The target is a polyketide cyclase / dehydrase and lipid transport protein from Actinomycetes.

Target sequence: MRLLFEVTGVVHAPLEDVRARMFADVGESGSHRLVDRDQGVIAYWGDWWYRGEDSLHPHPEGALVRHRVYNIARQGNWAPYLANKLFLGYRARLEASMRERVRQLEG

Starting nanobody, numbered sequentially along the chain: QVQLQESGGGLVQAGGSLRLSCAASGRTSSIKGMGWFRQAPGKEREFVATVAVRSGTTVYADFVKGRFTLSRDNAKNMVYLQMNSLKPEDTAVYYCGAFVFREVNGRVLPIDYWGQGTQVTVSS

Computed backbone of the complex, before any changes:
């Protein structure tokens, strides 16, 4: 499993309020998912190459939300190449979405 | 929201050729990539080839070694896999796949869609 992208955002709200909001409606997340509210983790993956993980962490100013995208393909190095070519502009989309998610989680 | 339909599978002698087709329907404007995977009995699903819609970049698995060619008809949301110099080890169910970016609760996810598969059988 290889990390492709990571974005973070600091949410200026109490950690437990952020946890409650983050886990209130997880929504669609692909073919497979794992939700662990107590550990502050949401994971989801498809049958192709991707695995996404959201995690929640304490932060002095409130809470830290982390989103990671992994390559879970079992063969060769083709999936990182695909991610770089299939996802032109994807990092920018991830960053914009994290900013919006931070706003939503702050209430 | 995306449906995929494969066609073109069948029985062929070793050294022969087949052309697989995949038609995408539904919300096709959101598709970011399309391609082919295969699964032989008792084996894990294996990457064959894929194309990035925006860049047109095509990636092939190492075992292809120039024998297969992936092409795409942008106007019709079709992808094709021309399979030449077929070997018995190419025998598998071939799946067309597509993915889109979808925003869910501030997350941007590549969501996979798959067809039902088309059988390719290569006899010696």
């Amino acid at each position: 499993m290889r990390l492709l992208f990571e974005v973070t955002g600091v949410v200026h709200a109490p950690l437990e309020d952020v946890r409650a909001r983050m886990f209130a409606d997880v929504g669609e997340s692909g073919s497979h998912r794992l939700v662990d509210r107590d550990q502050g983790v949401i994971a989801y993956w498809g049958d192709w190459w991707y695995r996404g993980e959201d995690s929640l962490h304490p932060h002095p100013e409130g809470a830290l939300v982390r989103h990671r995208v992994y390559n879970i393909a079992r063969q060769g190095n083709w999936a990182p190449y695909l991610a770089n070519k299939l996802f032109l502009g994807y990092r920018a989309r991830l960053e914009a979405s994290m900013r919006e998610r931070v706003r939503q989680l702050e209430g | 929201q995306v449906q995929l339909q494969e066609s073109g599978g069948g029985l062929v002698q070793a050294g022969g050729s087949l052309r697989l087709s995949c038609a995408a329907s539904g919300r096709t404007s959101s598709i970011k990539g399309m391609g082919w995977f295969r699964q032989a009995p008792g084996k894990e699903r294996e990457f064959v080839a894929t194309v990035a819609v925006r860049s047109g970049t095509t990636v092939y698995a190492d075992f292809v070694k120039g024998r297969f060619t992936l092409s795409r008809d942008n106007a019709k949301n079709m992808v094709y896999l021309q399979m030449n110099s077929l070997k018995p080890e190419d025998t598998a169910v071939y799946y067309c796949g597509a993915f889109v970016f979808r925003e869910v609760n501030g997350r941007v996810l590549p969501i996979d869609y798959w067809g039902q598969g088309t059988q390719v059988t290569v006899s010696s």

All structures and effects described here were computed, and none was measured in an experiment.

The first variant made the edits N105R and G106R in the nanobody's CDR3 loop. The starting design had no reliable placement on the target, so the old residues had no contacts to assign. Predicted binding was much stronger, and this variant became the template. Arg105 formed a salt bridge with the target's Asp25, and Arg106 with its Glu100, suggesting that complementary charges helped settle the loop.

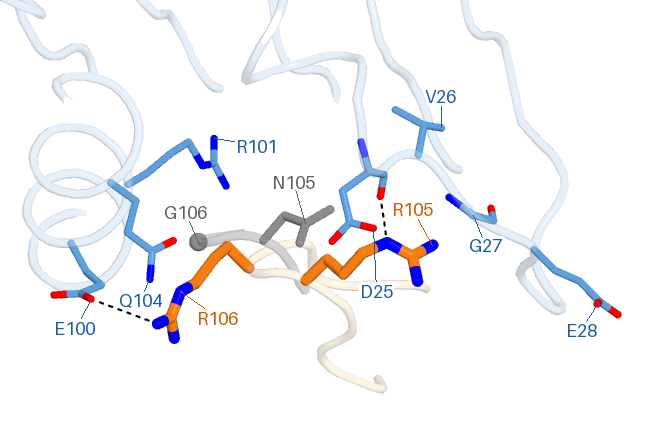
N105R and G106R near the target's Asp25 and Glu100, with old side chains in gray, new ones in orange and target residues in blue. These views use one predicted model apiece and draw its polar contacts as dashes; a bond that most other predictions lack is treated as absent in the text.

Next came E103Q and L109M, also in CDR3. Glu103 only grazed the target's Ser97, while Leu109 rested against its Ser29 and Tyr44. The calculation strongly disfavored the pair. The nanobody no longer had a dependable position, leaving no contacts to explain why such mild edits cost so much.

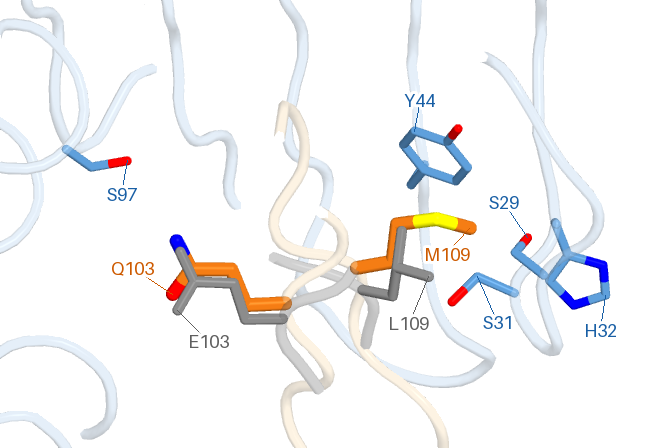
L109M and E103Q laid onto the template's pose, near the target's Ser29, Tyr44 and Ser97.

R105D reversed the charge facing the target's Asp25, and P110F replaced a CDR3 proline that lay against its Ser31, Tyr44, Trp45, Gly46 and Tyr50. Predicted binding was essentially unchanged, and the template stayed. In a shifted pose, Phe110 met the target's Trp49, Tyr50 and Phe87, while Asp105 made little contact. The aromatic gain may have offset the lost salt bridge.

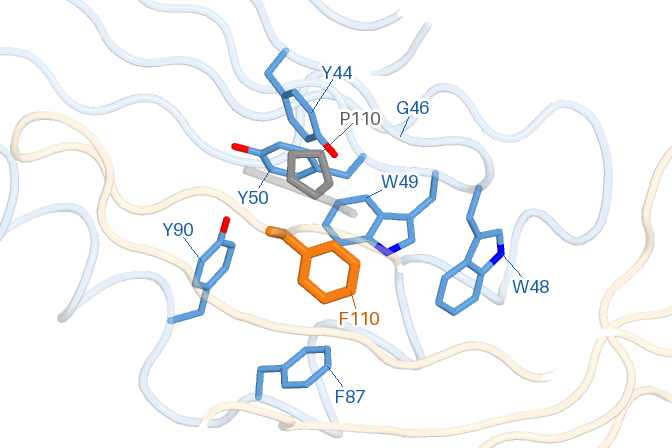
P110F among the target's Trp49, Tyr50 and Phe87.

V108I and L109Y enlarged neighboring CDR3 residues, which touched the target's Tyr50 and its Ser29 and Tyr44, respectively. The variant was predicted to bind far worse. It could not be placed with confidence, so crowding is only a guess at the cause.

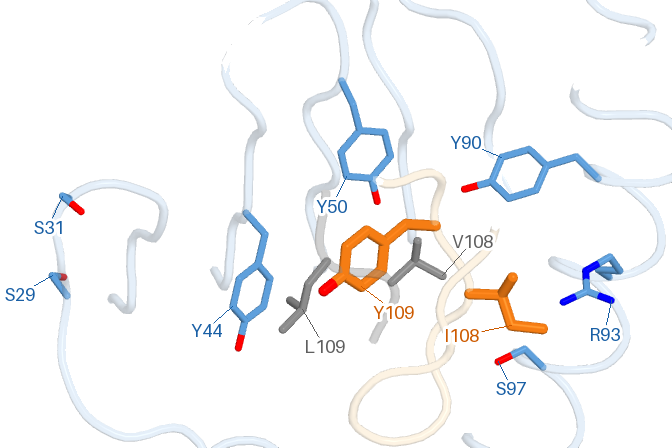
V108I and L109Y beside the target's Ser29, Tyr44 and Tyr50.

In CDR2, A52G removed a methyl group resting on the target's Leu86, and T57R changed a residue lying against its Tyr81 and Lys85. These edits were predicted to destabilize the complex greatly. No trustworthy pose emerged, though losing a nonpolar contact and bringing arginine near a lysine could both have hurt.

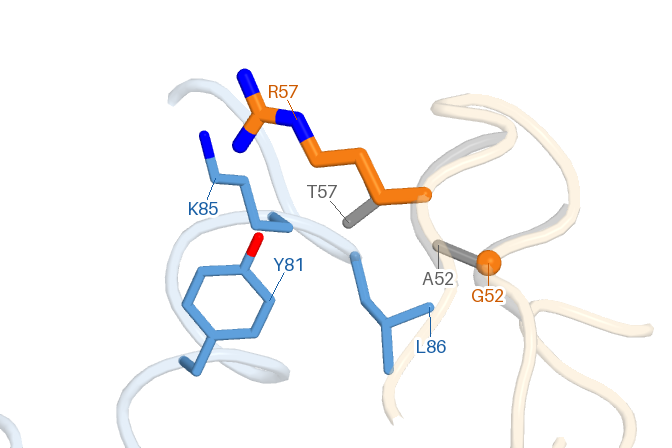
T57R and A52G laid onto the template's pose, near the target's Tyr81, Lys85 and Leu86.

P110F returned, now with R107I. Pro110 still sat by the target's Tyr44 and Tyr50, and Arg107 touched its Ile42 and Tyr44 and formed a salt bridge with Asp54. The pair was predicted to boost binding and became the template. The pose shifted, setting Phe110 against the target's Trp48, Trp49 and Tyr50, and Ile107 against its Asp54 and Arg101. A phenyl ring plausibly suits that aromatic cluster, although P110F had brought no net gain alongside R105D, so the accompanying edit mattered.

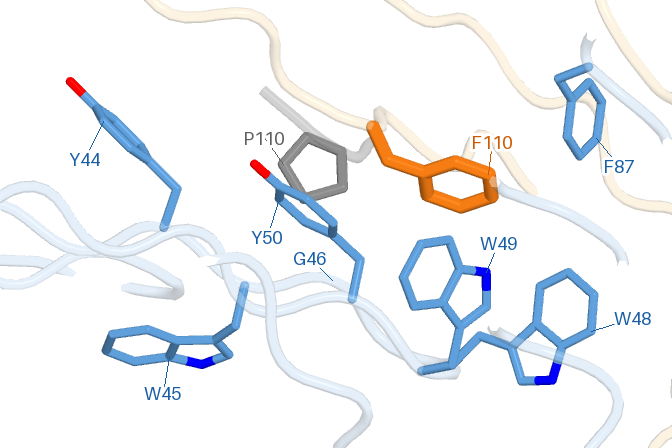
P110F beside the target's Trp48, Trp49 and Tyr50.

F101Y added a hydroxyl to a CDR3 ring touching the target's Phe87 and Tyr90, while F110I removed the ring from the Trp48–Tyr50 cluster. Predicted binding was weaker. Tyr101 gained a hydrogen bond to the backbone of the target's Leu86, but Ile110 no longer reached Trp48, and the nanobody's residues 106 and 108 lost backbone hydrogen bonds. Those losses probably outweighed the gain.

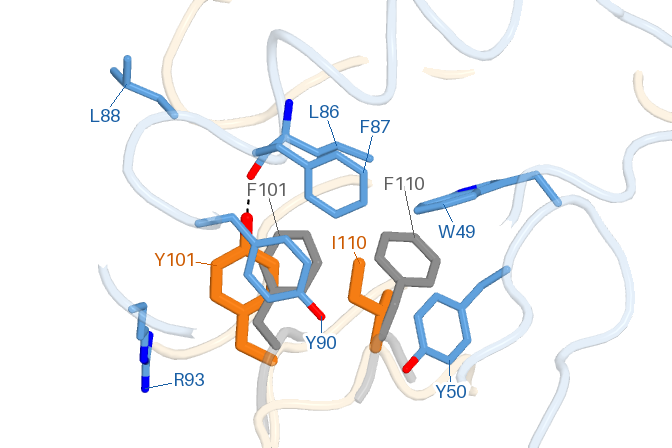
F110I and F101Y near the target's Trp49, Tyr50, Leu86, Phe87 and Tyr90.

I107L altered the side chain against the target's Asp54 and Arg101, and F110E put an acid in place of the ring at its aromatic cluster. The calculation heavily disfavored this variant. The nanobody took a different pose, with Glu110 hydrogen bonded to the target's backbone from Trp48 to Tyr50 and Leu107 merely brushing Arg93. A carboxylate was likely a poor substitute for a broad nonpolar face.

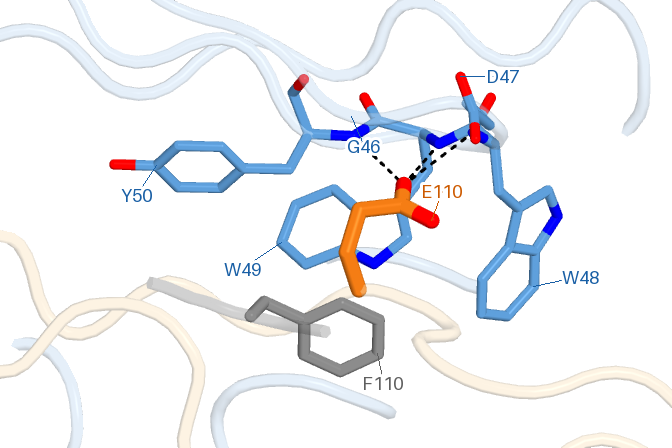
F110E near the target's Trp48, Trp49 and Tyr50, with the template laid onto the variant's pose.

R106D was combined with F110V. Arg106 lay along the target's Arg101 and Gln104, with a backbone hydrogen bond to Ser97, and Phe110 was in its aromatic cluster. The edits were predicted to diminish binding. Asp106 ended up near the target's Glu100, where like charges could repel, and the smaller Val110 lost both tryptophans.

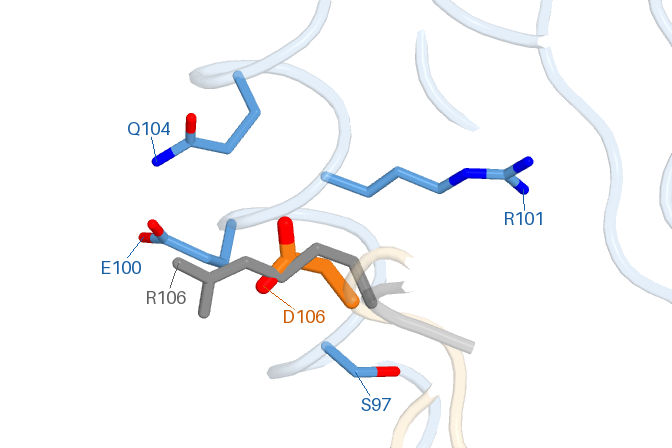
R106D near the target's Ser97, Glu100, Arg101 and Gln104.

V108N and L109I followed. Val108 touched the target's Tyr90 and made a backbone hydrogen bond to Tyr50, while Leu109 lay against its Tyr44 and Tyr50. This variant was predicted to bind worse. Asn108 made hydrogen bonds to the target's Tyr90 and Ser97, but Ile109 lost Tyr44. The polar contacts apparently did not repay the lost nonpolar ones.

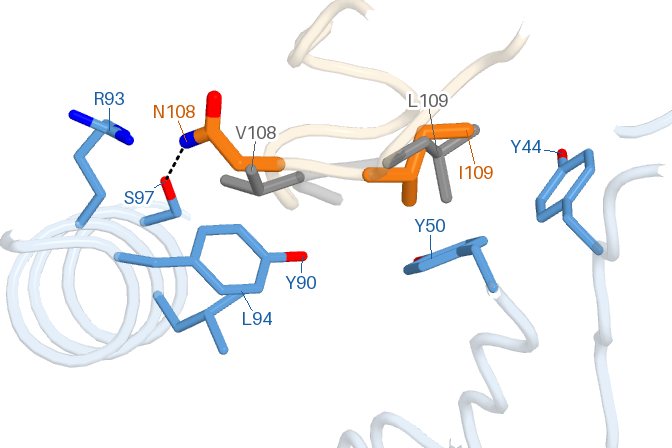
V108N and L109I near the target's Tyr44, Tyr50, Tyr90 and Ser97.

R105I and R106T removed both introduced arginines. Arg105 now touched the target's Asp25 and Val26 and hydrogen bonded to the Ala24 backbone, while Arg106 ran along its Arg101 and Gln104. Predicted binding was far weaker. As at the start, no reliable pose was found, hinting that the loop benefits from charge at its tip.

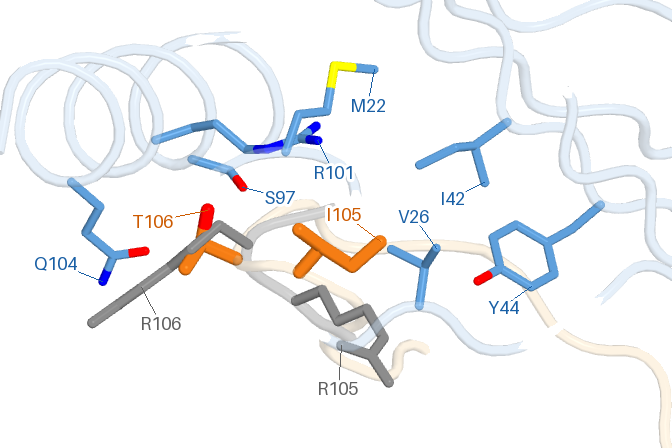
R105I and R106T near the target's Val26, Arg101 and Gln104.

R105Y replaced the arginine by the target's Asp25 and Val26, and L109K the leucine against its Tyr44 and Tyr50. The pair was predicted to destabilize the complex severely. Tyr105 kept Val26 and hydrogen bonded to the Asp25 backbone, but Lys109 retained only Tyr50, and Val108 lost its backbone bond there. The lysine may have paid for burying its charge without finding an acidic partner.

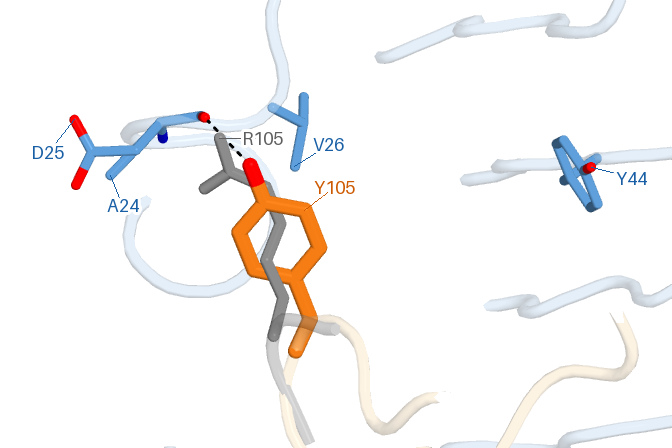
R105Y near the target's Ala24, Asp25 and Val26.

V59L lengthened a CDR2 residue nestled against the target's Tyr81, Leu82 and Leu86. With it, D112S removed a CDR3 acid that hydrogen bonded to the backbone of the target's Asp47 and Trp48, despite Asp47's like charge. The variant was predicted to bind much worse. Leu59 lost Leu82, and Ser112 scarcely reached Trp48, suggesting that the aspartate's hydrogen bonds were worth more than any repulsion cost.

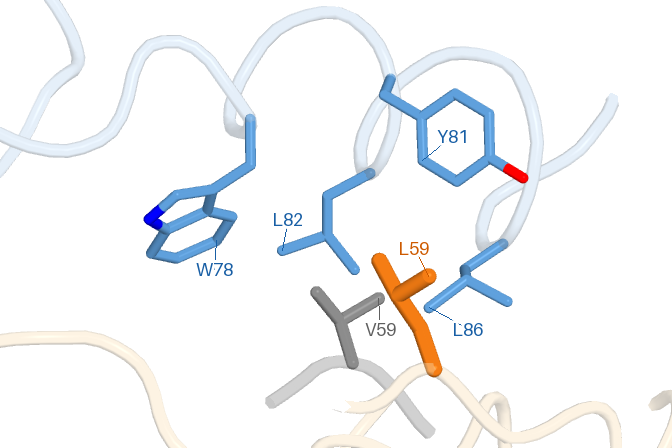
V59L beside the target's Tyr81, Leu82 and Leu86.

G33T added a side chain in CDR1 where glycine only skimmed the target's Phe87, and V59W enlarged the valine by its Tyr81, Leu82 and Leu86. The calculation disfavored this by a wide margin. Thr33 reached the target's Leu86, but Trp59 kept only Tyr81, and the nanobody's Ala52 lost Leu86. The added bulk may have pushed these surfaces out of register.

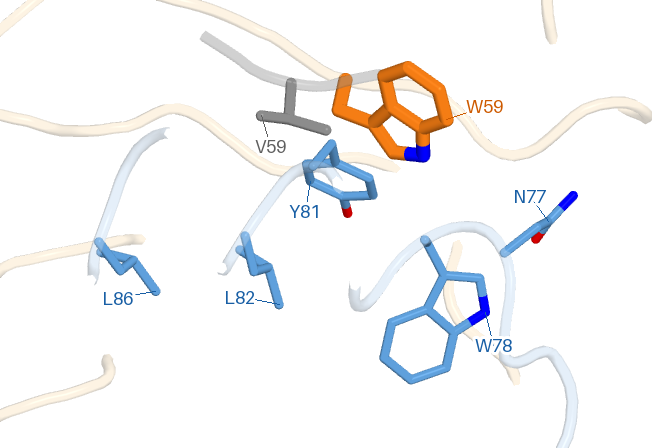
V59W beside the target's Tyr81, Leu82 and Leu86.

F110V and D112Y replaced the ring at the target's aromatic cluster and the acid bonded to its Asp47 and Trp48 backbone. They were predicted to diminish binding sharply. Tyr112 made extensive contact with the cluster, yet Val110 missed Trp48, and residues 106 and 108 lost their backbone hydrogen bonds. Moving the ring along the loop seems to have disturbed its fit.

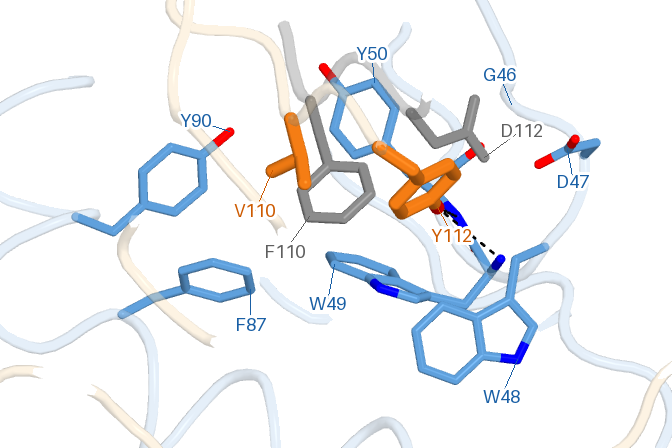
D112Y and F110V near the target's Gly46, Trp48, Trp49 and Tyr50.

R105D was paired with L109R, changing the arginine by the target's Asp25 and Val26 and the leucine against its Tyr44 and Tyr50. Predicted binding was stronger, and both edits were kept. In a shifted pose, Asp105 formed a salt bridge with the target's Arg33, and Arg106 took up Asp25. Arg109 kept both tyrosines and paired with the target's Asp54, despite the nearby Arg101. Unlike lysine, it found a partner for its charge, and the rearranged salt bridges probably explain the joint gain.

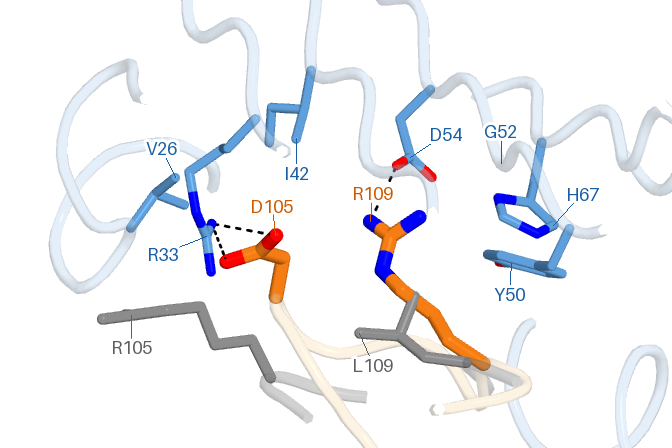
R105D and L109R near the target's Val26, Arg33, Tyr50 and Asp54.

That variant was the best overall, predicted to bind far better than the start and with a confidently modelled interface. It carried N105D, G106R, R107I, L109R and P110F.

Final sequence: QVQLQESGGGLVQAGGSLRLSCAASGRTSSIKGMGWFRQAPGKEREFVATVAVRSGTTVYADFVKGRFTLSRDNAKNMVYLQMNSLKPEDTAVYYCGAFVFREVDRIVRFIDYWGQGTQVTVSS

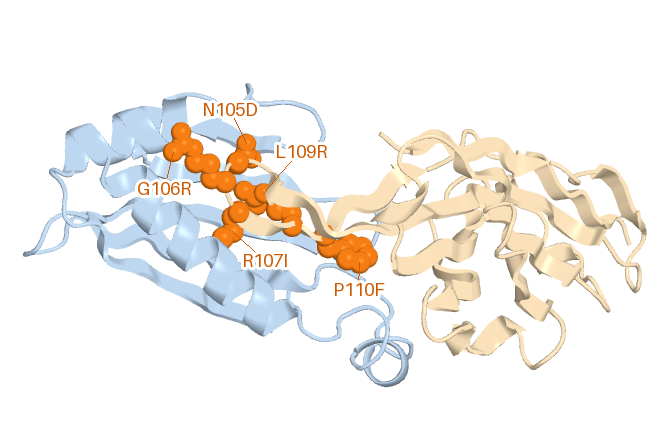
The final complex, with the target in pale blue, the nanobody in pale orange and side chains that differ from the start as orange spheres.

For this target, the predictions favor an interface carried by CDR3, though the paired edits leave individual contributions uncertain. They favor phenylalanine at 110 against the target's Trp48, Trp49, Tyr50 and Phe87, supported by Phe101 against its Phe87 and Tyr90. Compact nonpolar residues suit 107 and 108, beside the target's helix from Arg93 to Arg101. Charges fit where they have partners: Asp105 with the target's Arg33, Arg106 with its Asp25, Arg109 with its Asp54, and Asp112 with the backbone at Asp47 and Trp48. In CDR2, the small Ala52, Thr57 and Val59 suit the target's Leu86, Lys85 and Leu82.

The calculations argue against removing the ring at 110, enlarging 59, replacing Asp112, putting an acid at 106, or stripping the charge from both 105 and 106.